# Side-chain swaps in a nanobody against a monooxygenase

Our target is antibiotic biosynthesis monooxygenase from Thermoleophilia.

Target sequence: MAETVVVAVFNTKEGKEEALAEGLRNATEQTHKEEGCLLYALHRDVQEPTRFALIERWRSREDLDAHLQQPYITALGEIAGEILADPPQVHIMEPAPAGDAAKGALSGS

Starting nanobody, numbered sequentially along the chain: QVQLVETGGGLVQPGGSLRLSCTASGFTLHKQVNTWYRQAPGKQRELVAVINPKGDKTNYTDSVRGRFTISRDNTKNMVYLQMNSLKPEDTAVYYCNVFYPGSWGQGTQVTVSS

Predicted complex (target, then binder):
Amino acid sequence: MAETVVVAVFNTKEGKEEALAEGLRNATEQTHKEEGCLLYALHRDVQEPTRFALIERWRSREDLDAHLQQPYITALGEIAGEILADPPQVHIMEPAPAGDAAKGALSGS
Amino acid sequence: QVQLVETGGGLVQPGGSLRLSCTASGFTLHKQVNTWYRQAPGKQRELVAVINPKGDKTNYTDSVRGRFTISRDNTKNMVYLQMNSLKPEDTAVYYCNVFYPGSWGQGTQVTVSS
């Protein structure tokens, strides 16, 4: 049983930064209630205010797939064209451990 | 491995119509939000249309609203973009994409003649 890691990058249209921030905060709050969600961490780029990132850990790929069908996630996808400049860049990954185990792991474990 | 294939592009006169199709192999489209994007030469890729998994909610970028219609046939695992009243500004390579994960295919060229 292998954890699934996701890195997702969002780039908004100019002026839509707070709309995306609000949508992602709501999605984050709901996602933290999902049993399969081990980490769901929202970040803002320090130099590019239109760029946001999610760093996620999921108990399984099946839990990630179930997450993607949740109403609060599909609602974000439905409004993405008004908010995002580009499609989200989503990378589904597995851990590739190296170095010190504590420093090489995502938090919470 | 997700493979997305776009078809239906071509050369058309201003005012004409085209219907683009998106299919997937190794993946089921009906579980995902699906989108069409386009990229004109020298420009960034832009969102064109989006459709929810059920197919009953859609949205469009302003420049195509009223002219383009996104639809899906989940029994055939297909998503479509009907493009009417085409303008030279619609000339681009058109891509379909799933919201998650974001995979890109080769795209299909649409050229509105001048």
């Amino acid at each position: 049983m292998a954890e699934t890691v996701v890195v997702a990058v969002f780039n908004t249209k100019e002026g839509k930064e707070e709309a995306l921030a609000e949508g992602l905060r709501n999605a984050t709050e709901q996602t933290h209630k999902e049993e399969g969600c081990l980490l769901y961490a929202l970040h803002r780029d320090v130099q590019e205010p239109t760029r946001f990132a999610l760093i996620e850990r999921w108990r399984s790929r099946e839990d990630l797939d179930a997450h993607l069908q949740q109403p609060y996630i599909t609602a974000l996808g439905e409004i993405a064209g008004e908010i995002l400049a580009d499609p989200p860049q989503v990378h589904i990954m597995e851990p590739a451990p190296a170095g010190d185990a504590a420093k090489g792991a995502l938090s919470g474990s | 491995q997700v493979q997305l294939v776009e078809t239906g592009g071509g050369l058309v006169q201003p005012g004409g119509s085209l219907r683009l199709s998106c299919t997937a192999s190794g993946f089921t489209l009906h579980k995902q939000v699906n989108t069409w994007y386009r990229q004109a030469p020298g420009k960034q890729r832009e969102l064109v249309a989006v459709i929810n998994p059920k197919g009953d909610k859609t949205n469009y970028t302003d420049s195509v609203r009223g002219r383009f219609t996104i639809s899906r046939d989940n029994t055939k695992n297909m998503v479509y973009l009907q493009m009417n009243s085409l303008k030279p500004e619609d000339t681009a390579v058109y891509y379909c994409n799933v919201f998650y994960p974001g995979s890109w295919g080769q795209g299909t060229q649409v050229t509105v003649s001048s």

Every structure and binding effect here is a computed prediction, and none is an experimental finding.

## Valine 33 to isoleucine, asparagine 52 to leucine, asparagine 59 to aspartate

We begin with three nanobody swaps across CDR1 and CDR2: a predicted step back from the parent, meaning our best design so far. Neither molecule settles convincingly on the target, so we have no contacts to explain it.

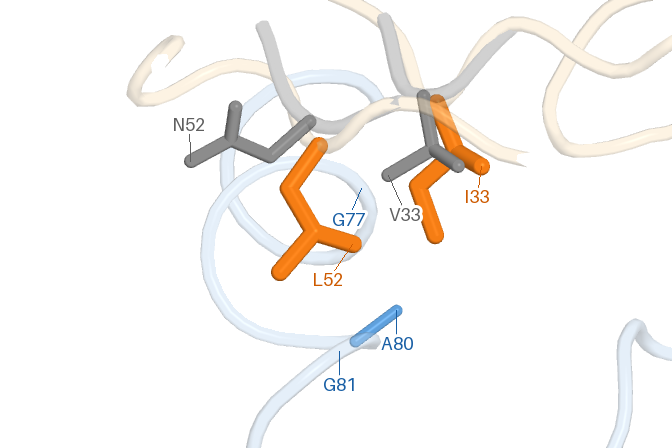
Valine 33 to isoleucine and asparagine 52 to leucine near target Gly77, Ala80 and Gly81, with the parent overlaid on the new pose, old side chains gray, new ones orange and target residues blue. Each close-up shows one of several predicted models, with close polar atoms joined by dashes; the text follows the consensus of the predictions, so the two can differ.

## Glutamine 32 to methionine, proline 53 to glutamine, phenylalanine 99 to valine

Carrying these swaps, one in each CDR, the mutant is expected to be a weaker binder than the parent. Its placement stays uncertain, and we cannot single out a culprit.

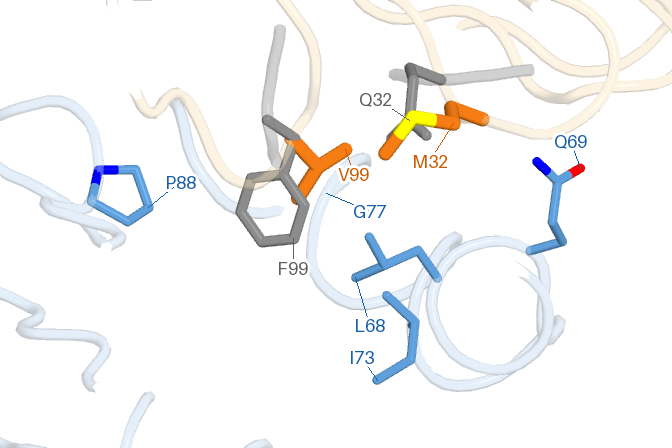
Phenylalanine 99 to valine and glutamine 32 to methionine, with target Leu68, Gln69, Ile73 and Pro88.

## Valine 33 to isoleucine

Versus the parent, this CDR1 swap alone is predicted to bind worse. It adds just one carbon, but without a dependable pose we cannot say why that matters.

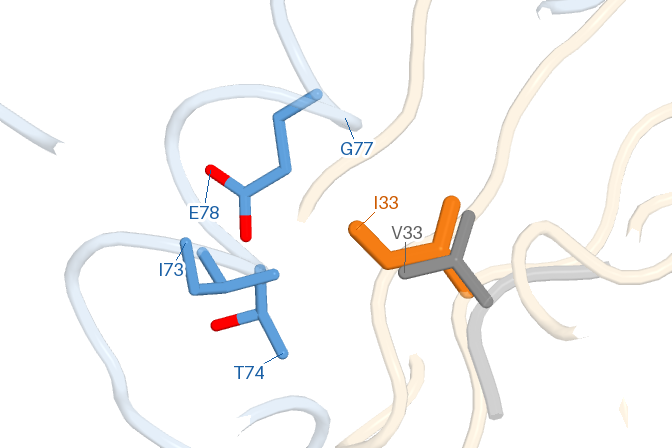
Valine 33 to isoleucine, with target Ile73, Thr74, Gly77 and Glu78.

## Phenylalanine 99 to valine

With only this CDR3 swap, modelled binding is looser than the parent's. The docking is still unresolved, though the loss of a broad aromatic surface may be the cost.

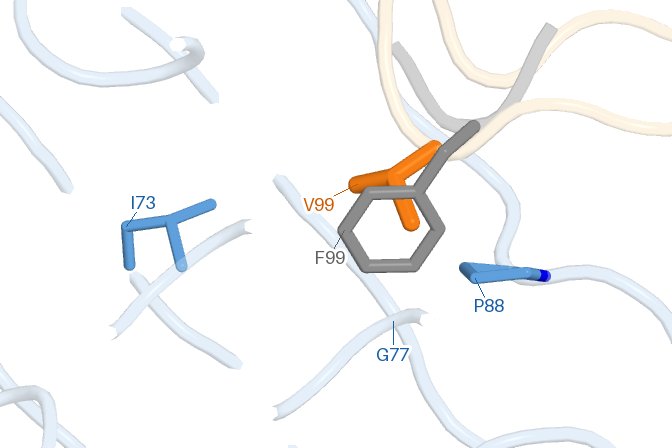
Phenylalanine 99 to valine, with target Ile73, Gly77 and Pro88.

## Phenylalanine 99 to asparagine

Now a polar amide replaces the ring: another predicted regression, again with no trustworthy pose. Two smaller side chains have fared worse, suggesting that size matters here.

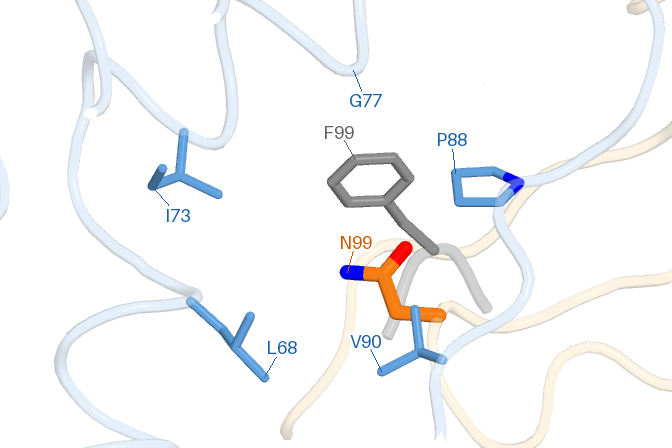
Phenylalanine 99 to asparagine, with target Leu68, Ile73, Pro88 and Val90.

## Tyrosine 100 to lysine

With lysine at the next CDR3 position, the mutant is predicted to be a weaker binder than the parent. A flexible, charged chain may be unwelcome, but we have no reliable contacts to check.

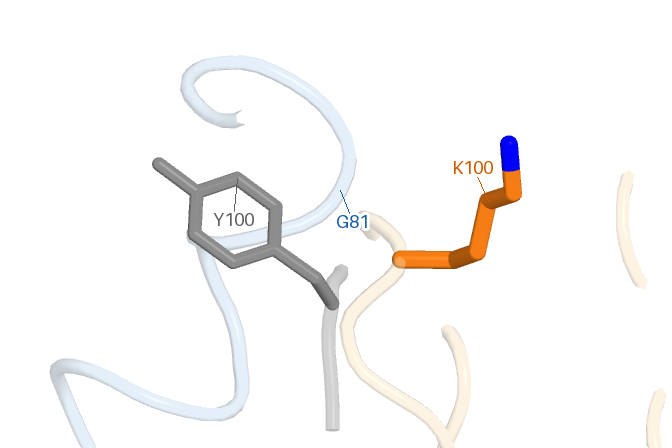
Tyrosine 100 to lysine near target Gly81, with the parent overlaid on the new pose.

## Phenylalanine 99 to tyrosine

Against the parent, this mutant is predicted to bind about equally well. The pose remains doubtful, but keeping the ring seems to avoid the penalty of shrinking it. We keep phenylalanine.

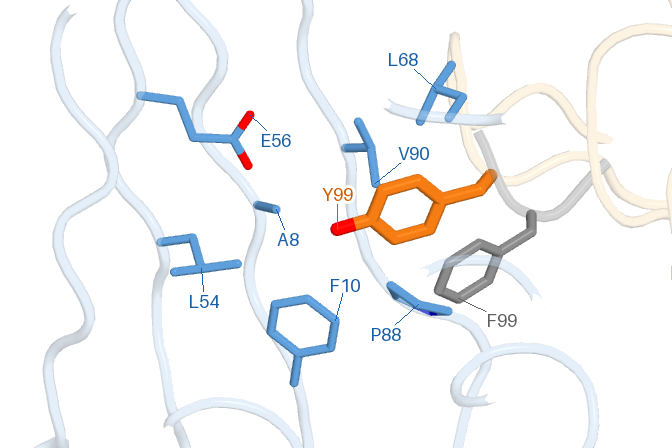
Phenylalanine 99 to tyrosine, with target Phe10, Glu56, Leu68 and Pro88.

## Valine 50 to glutamate

This CDR2 swap leaves computed binding about on par with the parent. The added charge brings no credible docking, and valine stays.

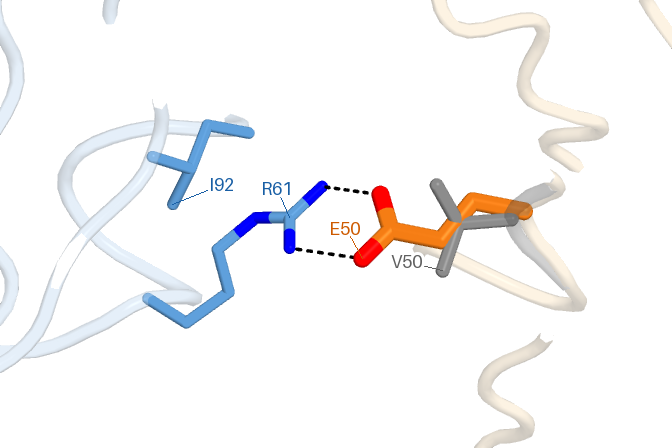
Valine 50 to glutamate near target Arg61 and Ile92, with the parent overlaid on the new pose.

## Tyrosine 100 to valine

Here a small hydrophobic side chain replaces the ring: essentially no predicted change. The pose is still unsettled, and we continue with the starting sequence.

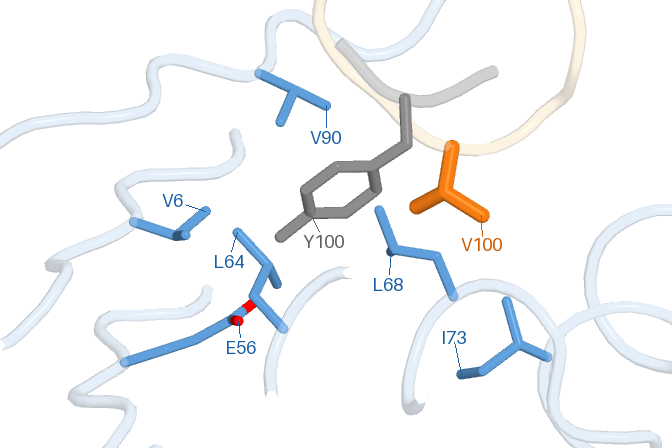
Tyrosine 100 to valine, with target Val6, Leu68, Ile73 and Val90.

## Proline 101 to glycine

Carrying glycine in CDR3, the mutant is expected to be a stronger binder than the parent. For the first time we have a credible pose, yet Gly101 only grazes the target's Val90. So I would look to the backbone: proline restricts its shape, and glycine may free the loop to fit. This is our new parent.

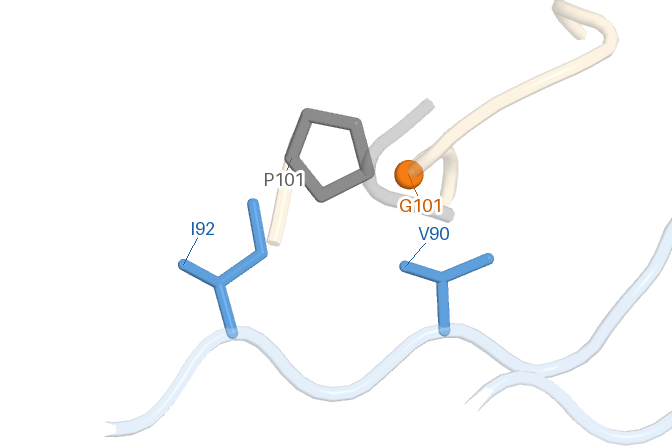
Proline 101 to glycine, with target Val90 and Ile92.

## Glutamine 32, asparagine 59 and tyrosine 100, each to leucine

Versus the parent, this triple mutant is predicted to bind better. Gln32 and Asn59 had no lasting hold on the target. Now Leu32 rests against its Leu68 and Gln69, and Leu59 against its Gly81 and Glu82. Where Tyr100 met the target's Leu68 and Val90, Leu100 meets Phe10, Leu68 and Pro88.

The nanobody also repositions, bringing its Phe99 against the target's Ile73. Extra hydrophobic packing plausibly helps, but this comparison cannot divide the credit. All three leucines go forward.

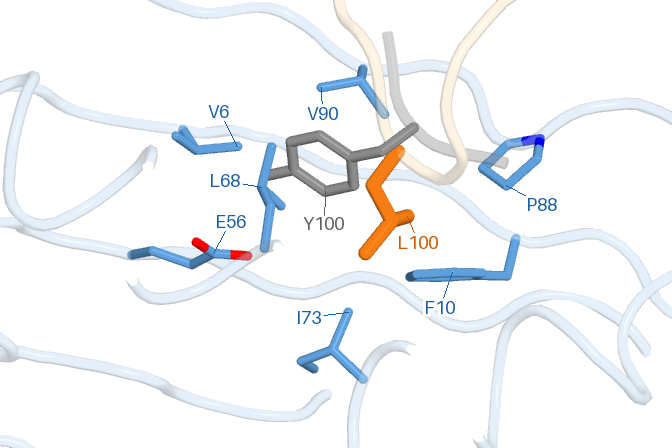
Tyrosine 100 to leucine, with target Phe10, Leu68, Ile73, Pro88 and Val90.

## Proline 53 to leucine, phenylalanine 99 to tyrosine, leucine 100 to valine

This mutant is modelled as a far looser binder than the parent. Look at what is disturbed. Pro53 lay against the target's Thr74, Phe99 covered its Ile73, Leu76, Gly77, Ala80 and Pro88, and Leu100 reached its Phe10, Leu68 and Pro88. Now there is no dependable pose at all.

Tyr99 and Val100 were each tolerated earlier, but in a parent without a settled interface, so we cannot simply blame Leu53.

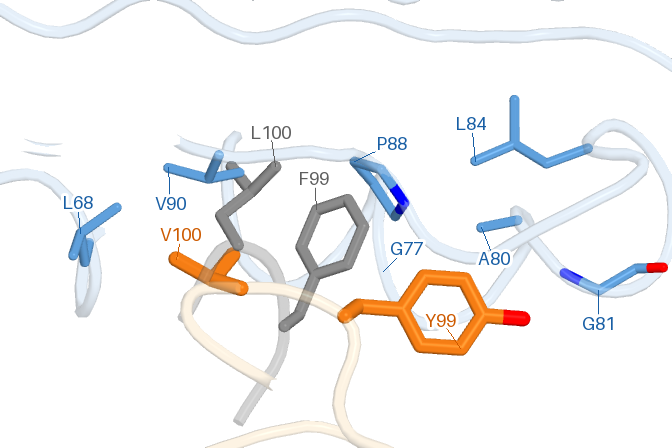
Phenylalanine 99 to tyrosine and leucine 100 to valine, with target Leu68, Gly77, Ala80 and Pro88.

## Leucine 100 to tyrosine

We put the original tyrosine back: a predicted regression from the parent. It retains the target's Phe10 and Leu68, adds Ala8 and Val90, and even hydrogen-bonds to Glu56, but it loses Pro88. Notice that a new hydrogen bond need not pay off. Leucine perhaps fits this hydrophobic patch better, and its gain in the triple mutant now has independent support.

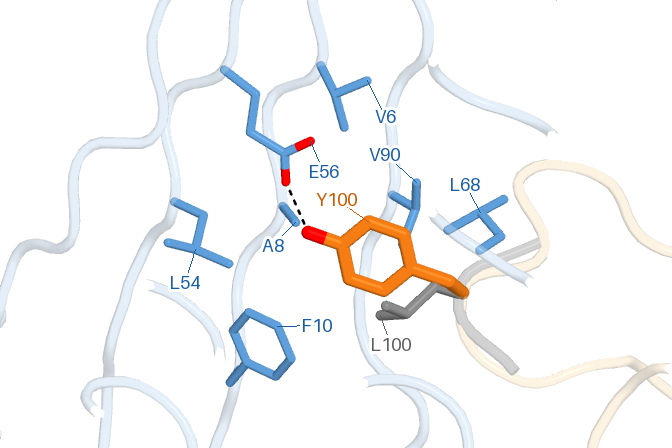
Leucine 100 to tyrosine, with target Ala8, Phe10, Glu56, Leu68 and Val90.

## Leucine 32 to isoleucine

Carrying isoleucine, the mutant is expected to bind much as the parent does. It keeps the target's Gln69 and lets go of Leu68, so that second contact appears dispensable. Leucine stays.

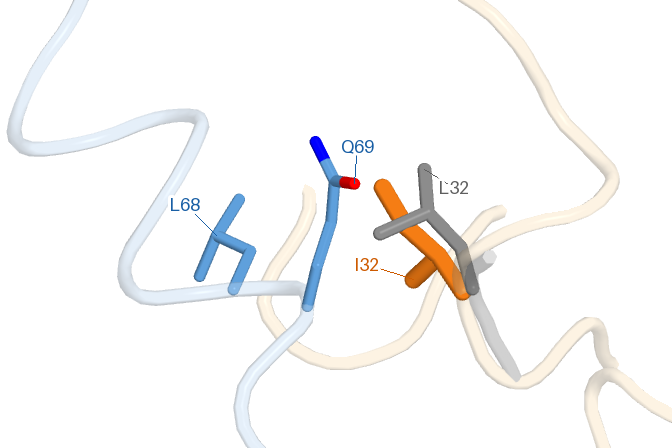
Leucine 32 to isoleucine, with target Leu68 and Gln69.

## Asparagine 52 to leucine

Versus the parent, this CDR2 swap is predicted to bind better. Both side chains lie against the target's Glu78. Meanwhile our Leu59 loses the target's Glu82, and our Leu100 loses its Leu68, so the contacts do not explain the gain. Leucine may better suit the carbon stretch of Glu78.

We keep it. Remember that this swap belonged to our unsuccessful first mutant: the surrounding sequence may matter.

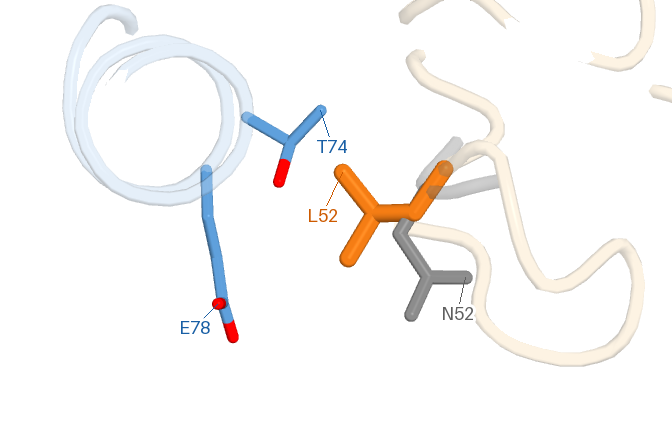
Asparagine 52 to leucine, with target Thr74 and Glu78.

## Glycine 55 to threonine

With this CDR2 swap, computed binding is tighter than the parent's. Neither residue makes a persistent target contact. Elsewhere, though, our Leu52 gains the target's Thr74, and our Leu100 gains its Ile73. Threonine restricts the backbone more than glycine, so it may help by adjusting how the nanobody sits. This becomes the parent.

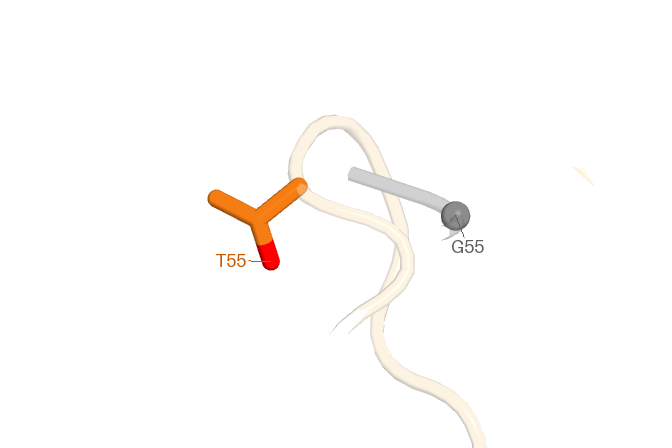
Glycine 55 to threonine, with the parent overlaid on the new pose and no target residue near enough to draw.

## Leucine 100 to serine

Now serine at this CDR3 position: a large predicted regression. Leucine was nestled against the target's Phe10, Ile73 and Pro88, and with serine the whole pose becomes unreliable. A short, polar side chain presumably cannot fill that hydrophobic space.

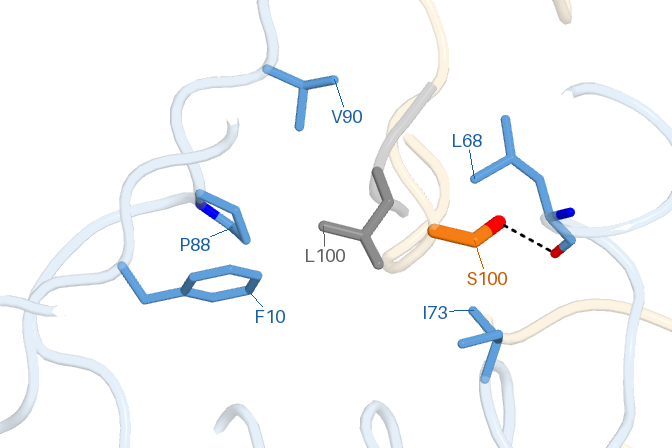
Leucine 100 to serine, with target Phe10, Leu68, Ile73 and Pro88.

## Leucine 52 to serine, phenylalanine 99 to tryptophan, glycine 102 to alanine

Carrying these three swaps, the mutant is expected to be a weaker binder than the parent. Ser52 hydrogen-bonds to the target's Glu78 but gives up Thr74. Trp99 keeps phenylalanine's partners, adds the target's Phe10 and Leu84, and hydrogen-bonds to the backbone of Ile73. Ala102 presses against the target's Val90 and Ile92, which glycine only brushed.

Elsewhere, our Leu47 gains the target's Gly81, Leu59 trades Glu78 for Glu82, and Leu100 trades Ile73 for Leu68. Our Lys57 also loses its salt bridge to the target's Glu78. Those losses may outweigh the additions, but no single swap can be blamed. The parent stands.

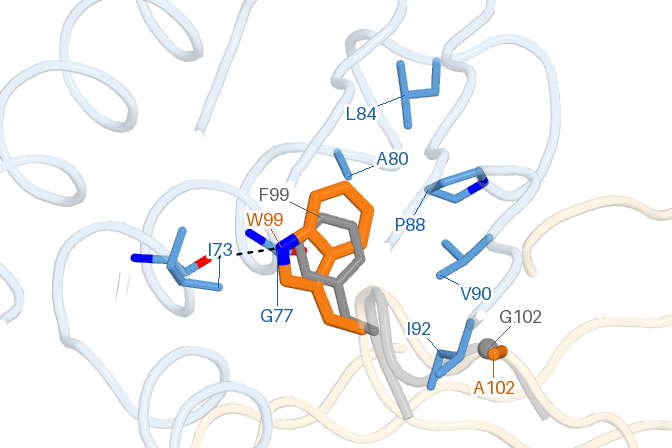
Phenylalanine 99 to tryptophan and glycine 102 to alanine, with target Ile73, Leu84, Pro88, Val90 and Ile92.

## The resulting design

Our best design carries Leu32, Leu52, Thr55, Leu59, Leu100 and Gly101. It is predicted to bind far better than the start, with a confidently modelled interface.

Its sequence: QVQLVETGGGLVQPGGSLRLSCTASGFTLHKLVNTWYRQAPGKQRELVAVILPKTDKTLYTDSVRGRFTISRDNTKNMVYLQMNSLKPEDTAVYYCNVFLGGSWGQGTQVTVSS

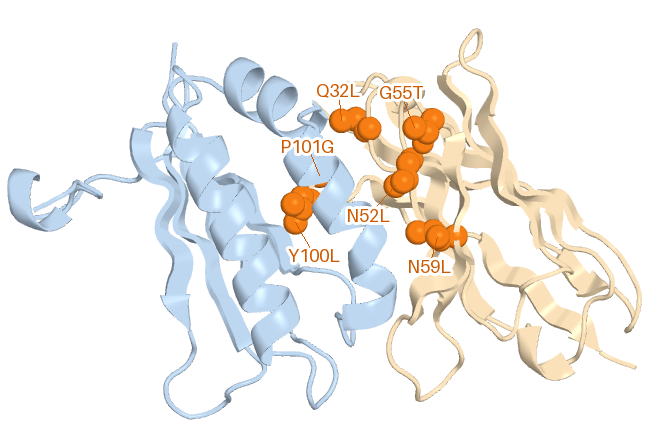
The final complex, with the target pale blue, the nanobody pale orange and side chains that differ from the start as orange spheres.

## What this target wants

The predictions favor a hydrophobic core supplied by CDR3. Phenylalanine at binder position 99 spans the target's helical Ile73, Leu76, Gly77 and Ala80, along with Pro88 in a loop. Leucine at 100 fits against the target's Phe10, Ile73 and Pro88, and glycine at 101 seems to let that arrangement form.

Around this core, they favor mostly nonpolar packing. The binder's Val33, Leu52 and Pro53 gather on the target's Thr74, while Lys31 and Leu32 meet its Gln69, with isoleucine also tolerated at 32. The target's Glu78 takes packing from Leu52 and Leu59 and a salt bridge from Lys57. Framework residues Tyr37, Arg45 and Trp104 lie against the target's Pro87, though none was varied. Threonine at binder position 55 appears to help indirectly.

On the binder, the predictions argue against shrinking residue 99, placing serine, lysine or tyrosine at 100, or keeping proline at 101. And they caution against trading well-fitted hydrophobic packing for an extra hydrogen bond.